Engineer: The target is an MSP domain-containing protein from Ascarididae: MPAAGGVSTHTLSNPSGVRLAFKVKSTNNNEYRLRPVYGFVEATGNSPLEITRSAGPPKNDKLVIQFKEAAADASDAAPLFKEGALLGELTLPLNAA

The starting nanobody is: QVQLVESGGGLVQAGGSLRLSCAASGSISSLNVMGWYRQAPGKQRELVAAILTERGPNYADSVKGRFTISRDNAKNTVYLQMNSLKPGDTAVYYCNLRAIGIPPGGDYWGQGTQVTVSS

Backbone model:
Amino acid sequence: MPAAGGVSTHTLSNPSGVRLAFKVKSTNNNEYRLRPVYGFVEATGNSPLEITRSAGPPKNDKLVIQFKEAAADASDAAPLFKEGALLGELTLPLNAA
Amino acid sequence: QVQLVESGGGLVQAGGSLRLSCAASGSISSLNVMGWYRQAPGKQRELVAAILTERGPNYADSVKGRFTISRDNAKNTVYLQMNSLKPGDTAVYYCNLRAIGIPPGGDYWGQGTQVTVSS
């Protein structure tokens, strides 16, 4: 991510045969905006993720993505993350230079 | 860096069984799909079985009911129990690991293990 700010588009990849729900957060919500924050990624599918950073000093922030299994008929991901165990969680670097 | 090491291949008569193992080592993502692909001479590499969670293995139609995939997450090891083997199962079997997440998610392959089913 550029330190001057900007928008980047990334692809969340689900190579599994299981439909997943996801929730995305950053360690620096003051300088990063994530779109979408909640969503689904179909089995063997991909989902776009847009990350917008405000201009600011270079920092070493992190992106955190939480996952749950999703029923085929689930229409809203956000309630799934209110309670219950996560399937897993990933932490990825957000490096601004 | 992830390394995948397969074992358990060999020559077996039709109707027989083999059990393949694949151990992953290195910097392994905590959320990953492990699986088995196979490639016979002159054919494209094809999915055999993949597993994310113990509830959700998936199989190629040609092996359903005969092959069972399982994994031991503590050892980062995946297994393929192959029963009722047929000559058409003859191929090099490759272990695969793919991370769920934002790229590079990693797409790692083993060197392969030969399975030959005679008669």

Analyst: All structures and binding outcomes here are predicted rather than measured.

Engineer: Numbering each chain sequentially, what does I100L in the binder's CDR3 do?

Analyst: It is predicted to weaken binding. Ile100 rests against the target's Pro15, Leu20 and Phe67, while leucine keeps only Pro15. The two side chains are equal in size, so isoleucine's branching probably fits this hydrophobic patch better.

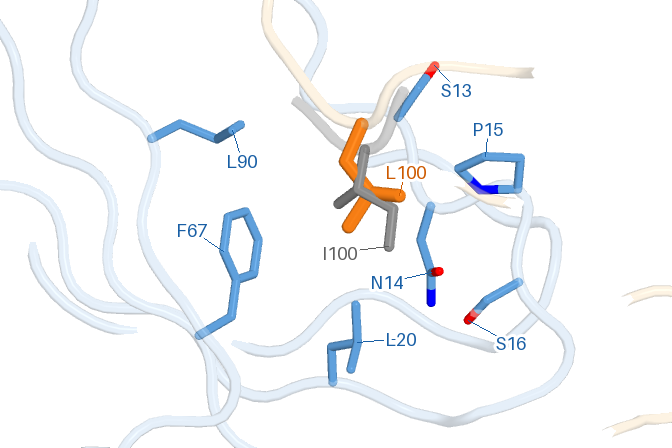
I100L near target Pro15, Leu20 and Phe67, with the old side chain gray, the new one orange and target residues blue. Each close-up shows one of several predicted models, with close polar atoms joined by dashes; a bond that most other predictions lack is treated as absent in the text.

Engineer: What about L52N and N58I in CDR2?

Analyst: That mutant ranks lower. Leu52 packs against target Ser16, whereas Asn52 only grazes Gly17, and Ile58 finds no steady partner. New contacts form elsewhere, but binder Thr53 loses its hydrogen bond to target Glu69, which may contribute.

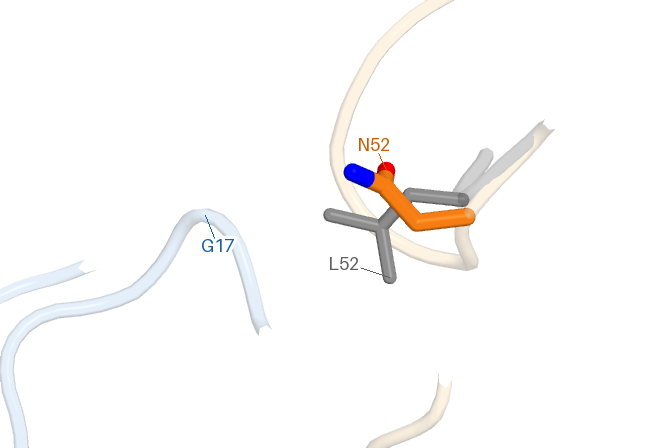
L52N beside target Gly17, with the old binder laid onto the new pose.

Engineer: How do L31E, L52A, I100M and G101T fare together?

Analyst: They are predicted to destabilize the complex greatly, and no reliable pose emerges. Leu31 in CDR1 normally lies against target Phe67, Leu87, Gly88 and Leu90. A charge could be costly on that greasy surface, though any of the substitutions may be responsible.

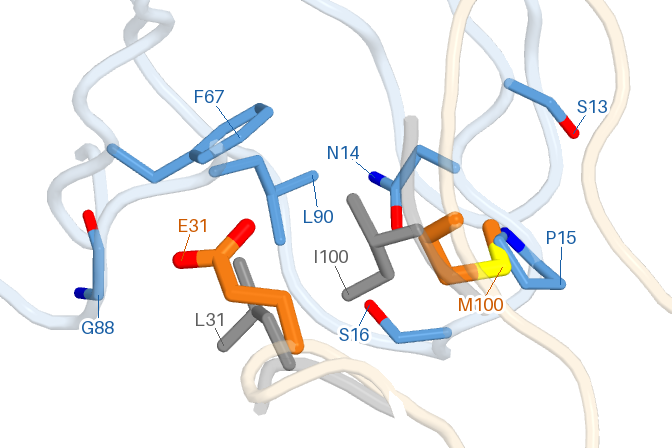
I100M and L31E laid onto the earlier pose, near target Pro15, Phe67 and Leu90.

Engineer: And S30F, R55N, G101Y and P103E?

Analyst: This mutant is inferior by the score. Phe30 reaches target Phe67 and Leu87, Tyr101 keeps the backbone bond to Ser13, and Glu103 adds one to Thr11. However, Arg55's salt bridge to target Glu69 disappears, and binder Leu31 leaves Phe67 and Leu90. Those losses may outweigh the gains.

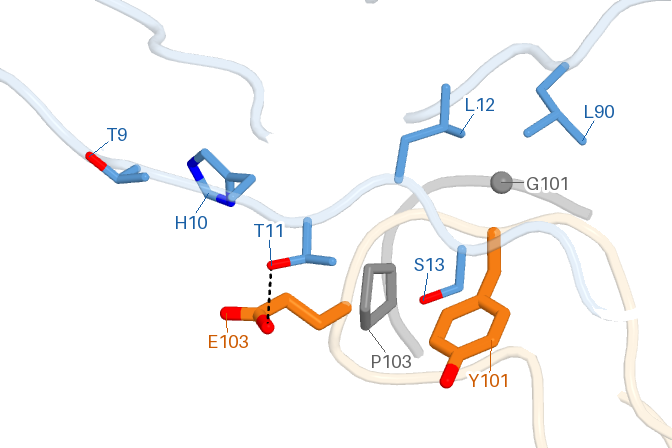
G101Y and P103E along target His10, Thr11, Leu12 and Ser13.

Engineer: What happens with R55V and I100Y?

Analyst: They are predicted to diminish binding sharply, leaving the binder's placement uncertain. Valine cannot form a salt bridge with target Glu69, and tyrosine may be too bulky for Ile100's site. The effects cannot be separated here.

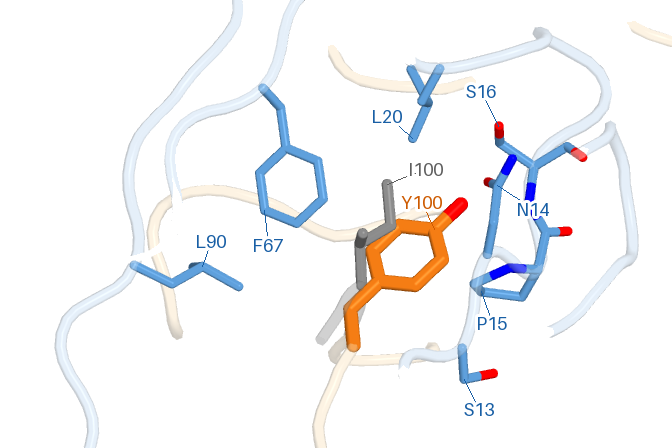
I100Y laid onto the earlier pose, near target Pro15, Leu20 and Phe67.

Engineer: Suppose the substitutions are V33Y, L52M, R55F and I102L.

Analyst: The mutant ranks far lower, again without a trustworthy pose. It removes Arg55's charge and puts a large ring where Val33 meets target Pro15 and Ser16. Either could hurt, and the roles of Met52 and Leu102 are unresolved.

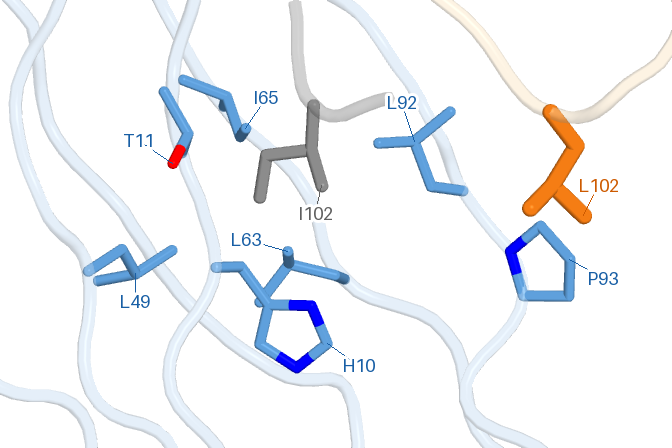
I102L laid onto the earlier pose, among target His10, Leu49, Ile65 and Leu92.

Engineer: What comes of L31W, L52W, T53D and A99F?

Analyst: They are predicted to weaken binding. Trp31 keeps leucine's partners, Trp52 reaches further to target Val18, Leu20 and Leu87, and Phe99 stays peripheral. But Asp53 loses threonine's contacts with target Glu69 and Leu87, perhaps because the acids repel, and binder Ile100 comes off Phe67.

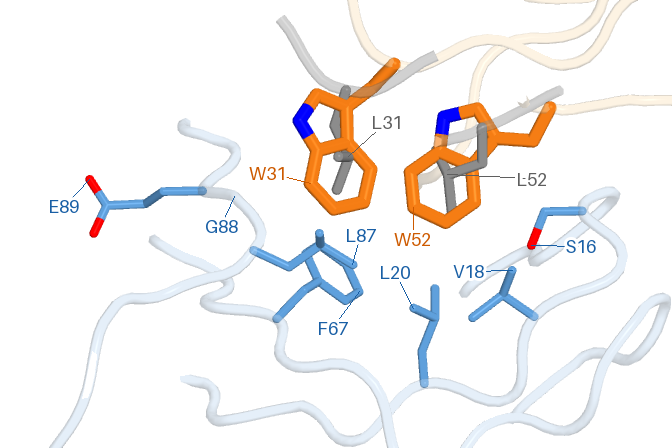
L31W and L52W near target Val18, Leu20, Phe67 and Leu87.

Engineer: How about A99R and P103D in CDR3?

Analyst: The pair is predicted to strengthen binding and becomes the running best. Pro103 only brushes target Thr11, whereas Asp103 hydrogen-bonds to His10, packs against it and bonds to Thr11's backbone. Unlike proline, aspartate has a backbone NH to offer that strand, which plausibly helps. Arg99 makes only glancing contact with target Ser13 and Pro15, but may share the credit.

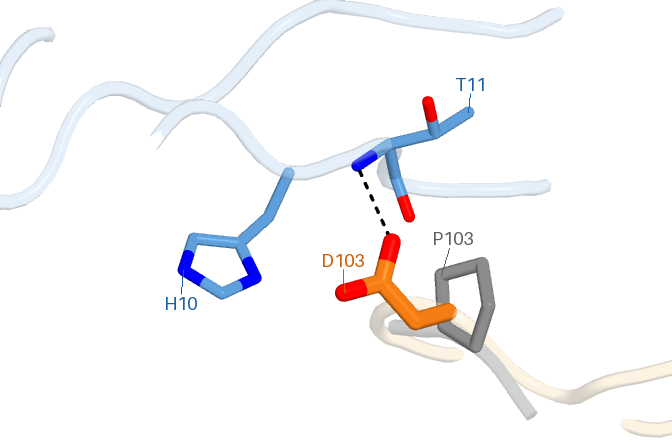
P103D beside target His10 and Thr11.

Engineer: From there, what do S29Q, S30D, L52I and I102G give?

Analyst: A mutant that ranks lower, with a shifted pose. Ile102 fills a largely hydrophobic pocket of target His10, Leu49, Leu63, Ile65 and Leu92, which glycine vacates. That probably outweighs the new contacts of Asp30 with target Thr91 and Ile52 with Leu20. Gln29 has no lasting contact with the target.

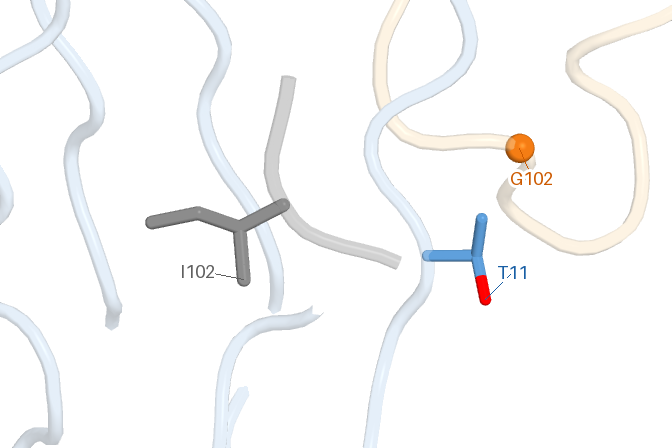
I102G near target Thr11, with the old binder laid onto the new pose.

Engineer: And R98Q, R99T, D103P and G105A?

Analyst: They are predicted to destabilize the complex severely. Restoring Pro103 erases the hydrogen bonds to target His10 and Thr11, and binder Pro104 leaves Ser13. Contacts at the other substituted positions hardly change, although removing both arginines makes CDR3 less positive and could matter too.

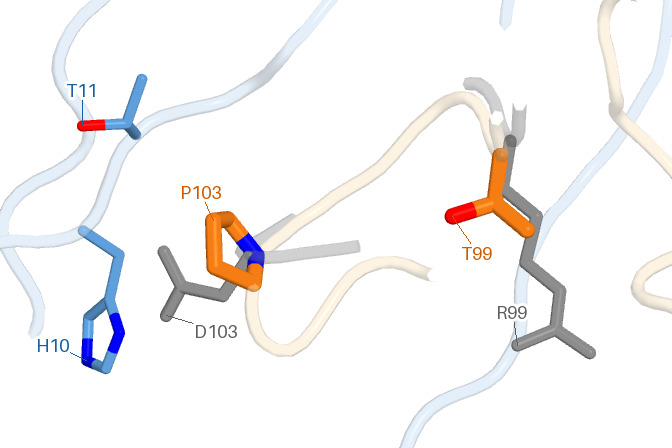
D103P and R99T, shown with target His10 and Thr11.

Engineer: What does I102V do alone?

Analyst: It ranks about the same, and the running best keeps Ile102. Valine holds target His10, Ile65 and Leu92 but no longer reaches Leu49 or Leu63. Partly filling the pocket seems sufficient in this setting.

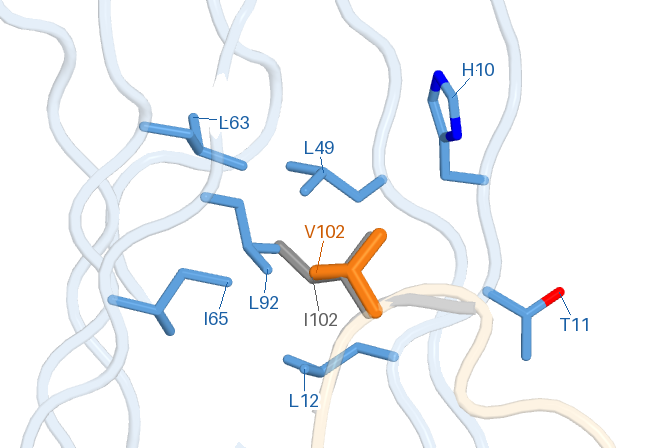
I102V among target His10, Leu49, Leu63, Ile65 and Leu92.

Engineer: What about N58K with D103P?

Analyst: That is inferior by the score. Lys58 gains contact with target Gly17, but Pro103 again gives up the bonds to His10 and Thr11, and its neighbours in CDR3 lose some packing. This supports the idea that Asp103 fastens the loop to the target strand.

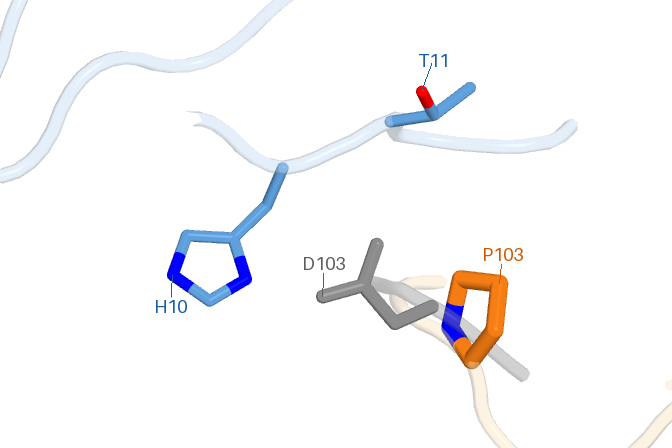
D103P next to target His10 and Thr11.

Engineer: How do I100P and G101R fare?

Analyst: They are predicted to diminish binding. Arg101 preserves the backbone bond to target Ser13, while Pro100 keeps Pro15 and Phe67 but loses Leu20. I100L loses that contact too, so it may matter, though a cost from the arginine remains possible.

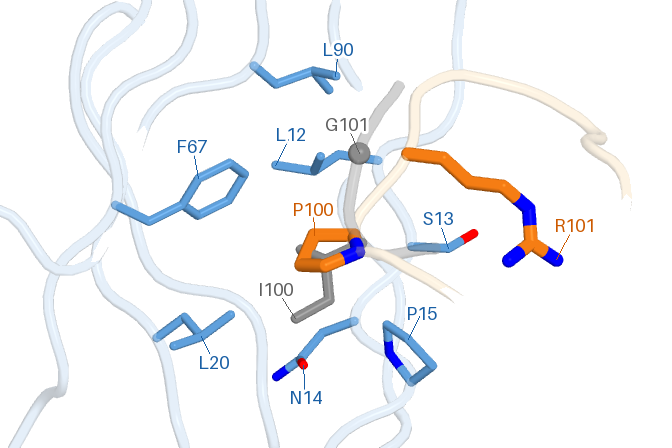
I100P and G101R near target Ser13, Pro15, Leu20 and Phe67.

Engineer: And S30V, L31F, R99T and G101E?

Analyst: The mutant is far inferior by the score. Val30 has no steady partner, Phe31 misses target Leu90, and binder Ile100 loses Leu20, while Glu101 retains the Ser13 bond. These modest changes don't fully explain so large a drop. The added negative charge might contribute.

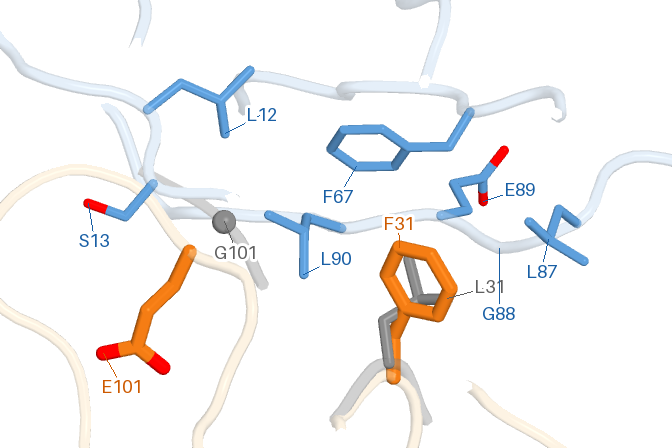
L31F and G101E with target Ser13, Phe67, Leu87 and Leu90.

Engineer: What does V33P in CDR1 do?

Analyst: It is predicted to stabilize the complex and joins the running best. Pro33 keeps target Ser16, though both Pro33 and binder Ile100 lose Pro15. Nearby, binder Ser30 gains a hydrogen bond to the backbone of target Leu87, and Leu31 gains contact with Glu89. Proline restricts the backbone, so it may hold CDR1 in a more suitable shape.

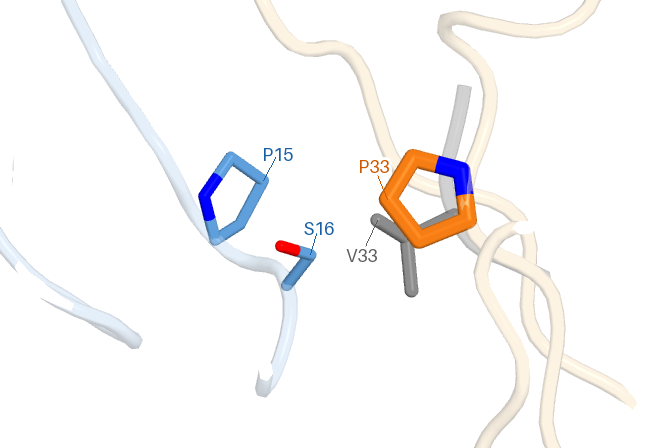
V33P beside target Pro15 and Ser16.

Engineer: On that background, what about L52W and I102V?

Analyst: They are predicted to weaken binding greatly. Trp52 adds target Leu20 and Leu87, but binder Ile100 loses Leu20, Ser30 loses its Leu87 bond, and Val102 holds only His10 and Leu92. Since I102V alone is neutral on the earlier background, tryptophan crowding the other loops is a reasonable suspicion.

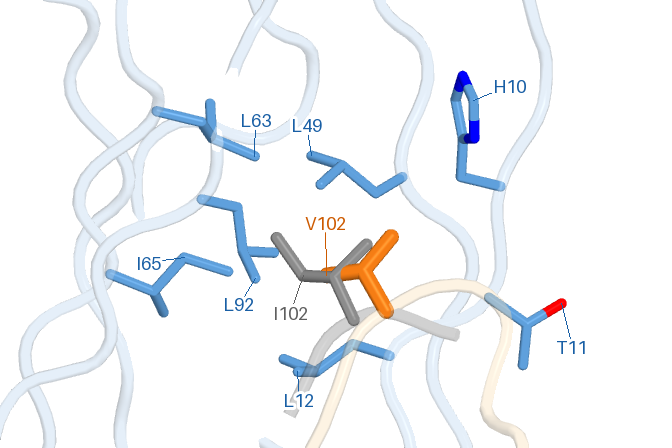
I102V near target His10, Leu49, Ile65 and Leu92.

Engineer: What is the result of N58D with I102L?

Analyst: It ranks far lower. Asp58 loses a faint contact with target Gly17. Leu102 trades target Leu63 and Ile65 for Thr11 and Leu12, while CDR1 loses its bond to Leu87 and its packing against Glu89 and Leu90. The binder may be seated less well, through either substitution.

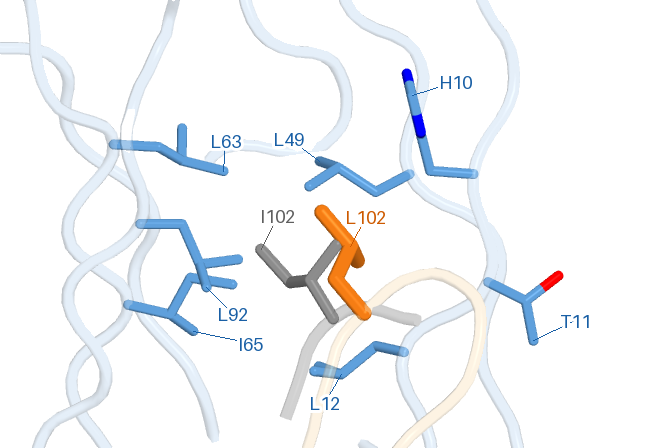
I102L with target Thr11, Leu12, Leu63 and Ile65.

Engineer: What does R98E in CDR3 do?

Analyst: It is predicted to destabilize the complex drastically, with no dependable pose. Arg98 lies against target Pro15 without a salt bridge, so that contact alone doesn't explain the effect. Its charge or its support of the loop may be important.

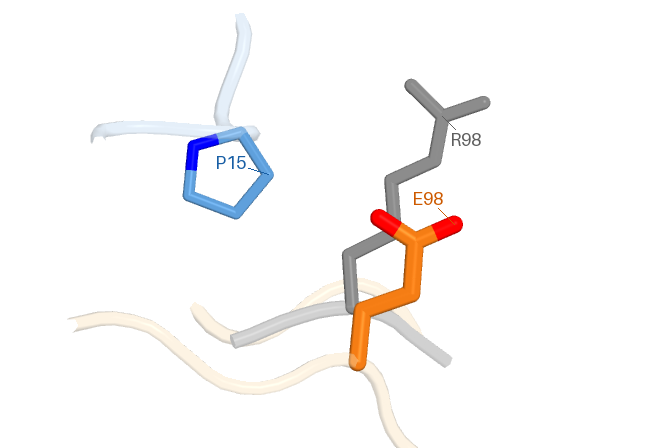
R98E laid onto the earlier pose, beside target Pro15.

Engineer: And T53N, G56H, N58E and I102L?

Analyst: These are predicted to boost binding, and all are carried into the running best. Asn53 turns a marginal contact with target Glu69 into a hydrogen bond. His56 also bonds to Glu69 and rests on target Val18, which glycine only skims. Glu58 remains peripheral, and Leu102 trades target Leu63 for Leu12 but this time keeps Ile65. The new donors around Glu69's carboxylate are a plausible source of the gain, though no substitution is isolated. I102L also appears in mutants that rank far lower, so leucine seems acceptable in this setting, with no clear advantage of its own.

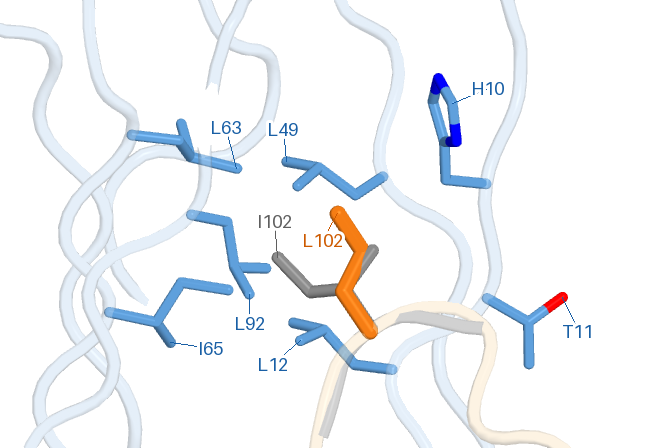
I102L among target His10, Leu12, Leu49, Ile65 and Leu92.

Engineer: Which design is best overall?

Analyst: The best carries V33P, T53N, G56H, N58E, A99R, I102L and P103D, ranks far higher than the start and has a confidently predicted interface: QVQLVESGGGLVQAGGSLRLSCAASGSISSLNPMGWYRQAPGKQRELVAAILNERHPEYADSVKGRFTISRDNAKNTVYLQMNSLKPGDTAVYYCNLRRIGLDPGGDYWGQGTQVTVSS

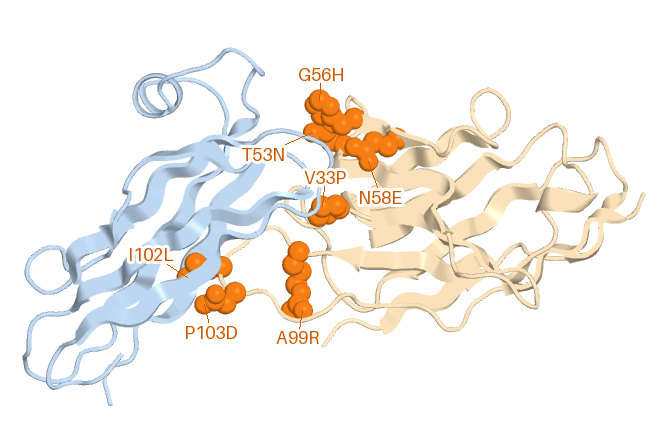
The final complex, with the target pale blue, the binder pale orange and side chains that differ from the start as orange spheres.

Engineer: What does this target want from a binder?

Analyst: The predictions favor a CDR3 bonded along the target strand, with Gly101 pairing with target Ser13 and Asp103 engaging target His10 and Thr11. They favor an aliphatic side chain at binder position 102 for the pocket around target Ile65 and Leu92, Ile100 against target Leu20 and Phe67, and keeping binder Arg98 and probably Arg99. In CDR1, they favor Pro33, with Leu31 covering target Phe67, Leu87 and Leu90. In CDR2, they favor Leu52 for packing, with Arg55 forming a salt bridge to target Glu69 and Asn53 and His56 hydrogen-bonding to it.

They disfavor leucine at binder position 100 and glutamate at 98. Less certainly, since the evidence comes from combined substitutions, they disfavor glycine at 102, proline at 103, tryptophan at 52 and the loss of Arg55.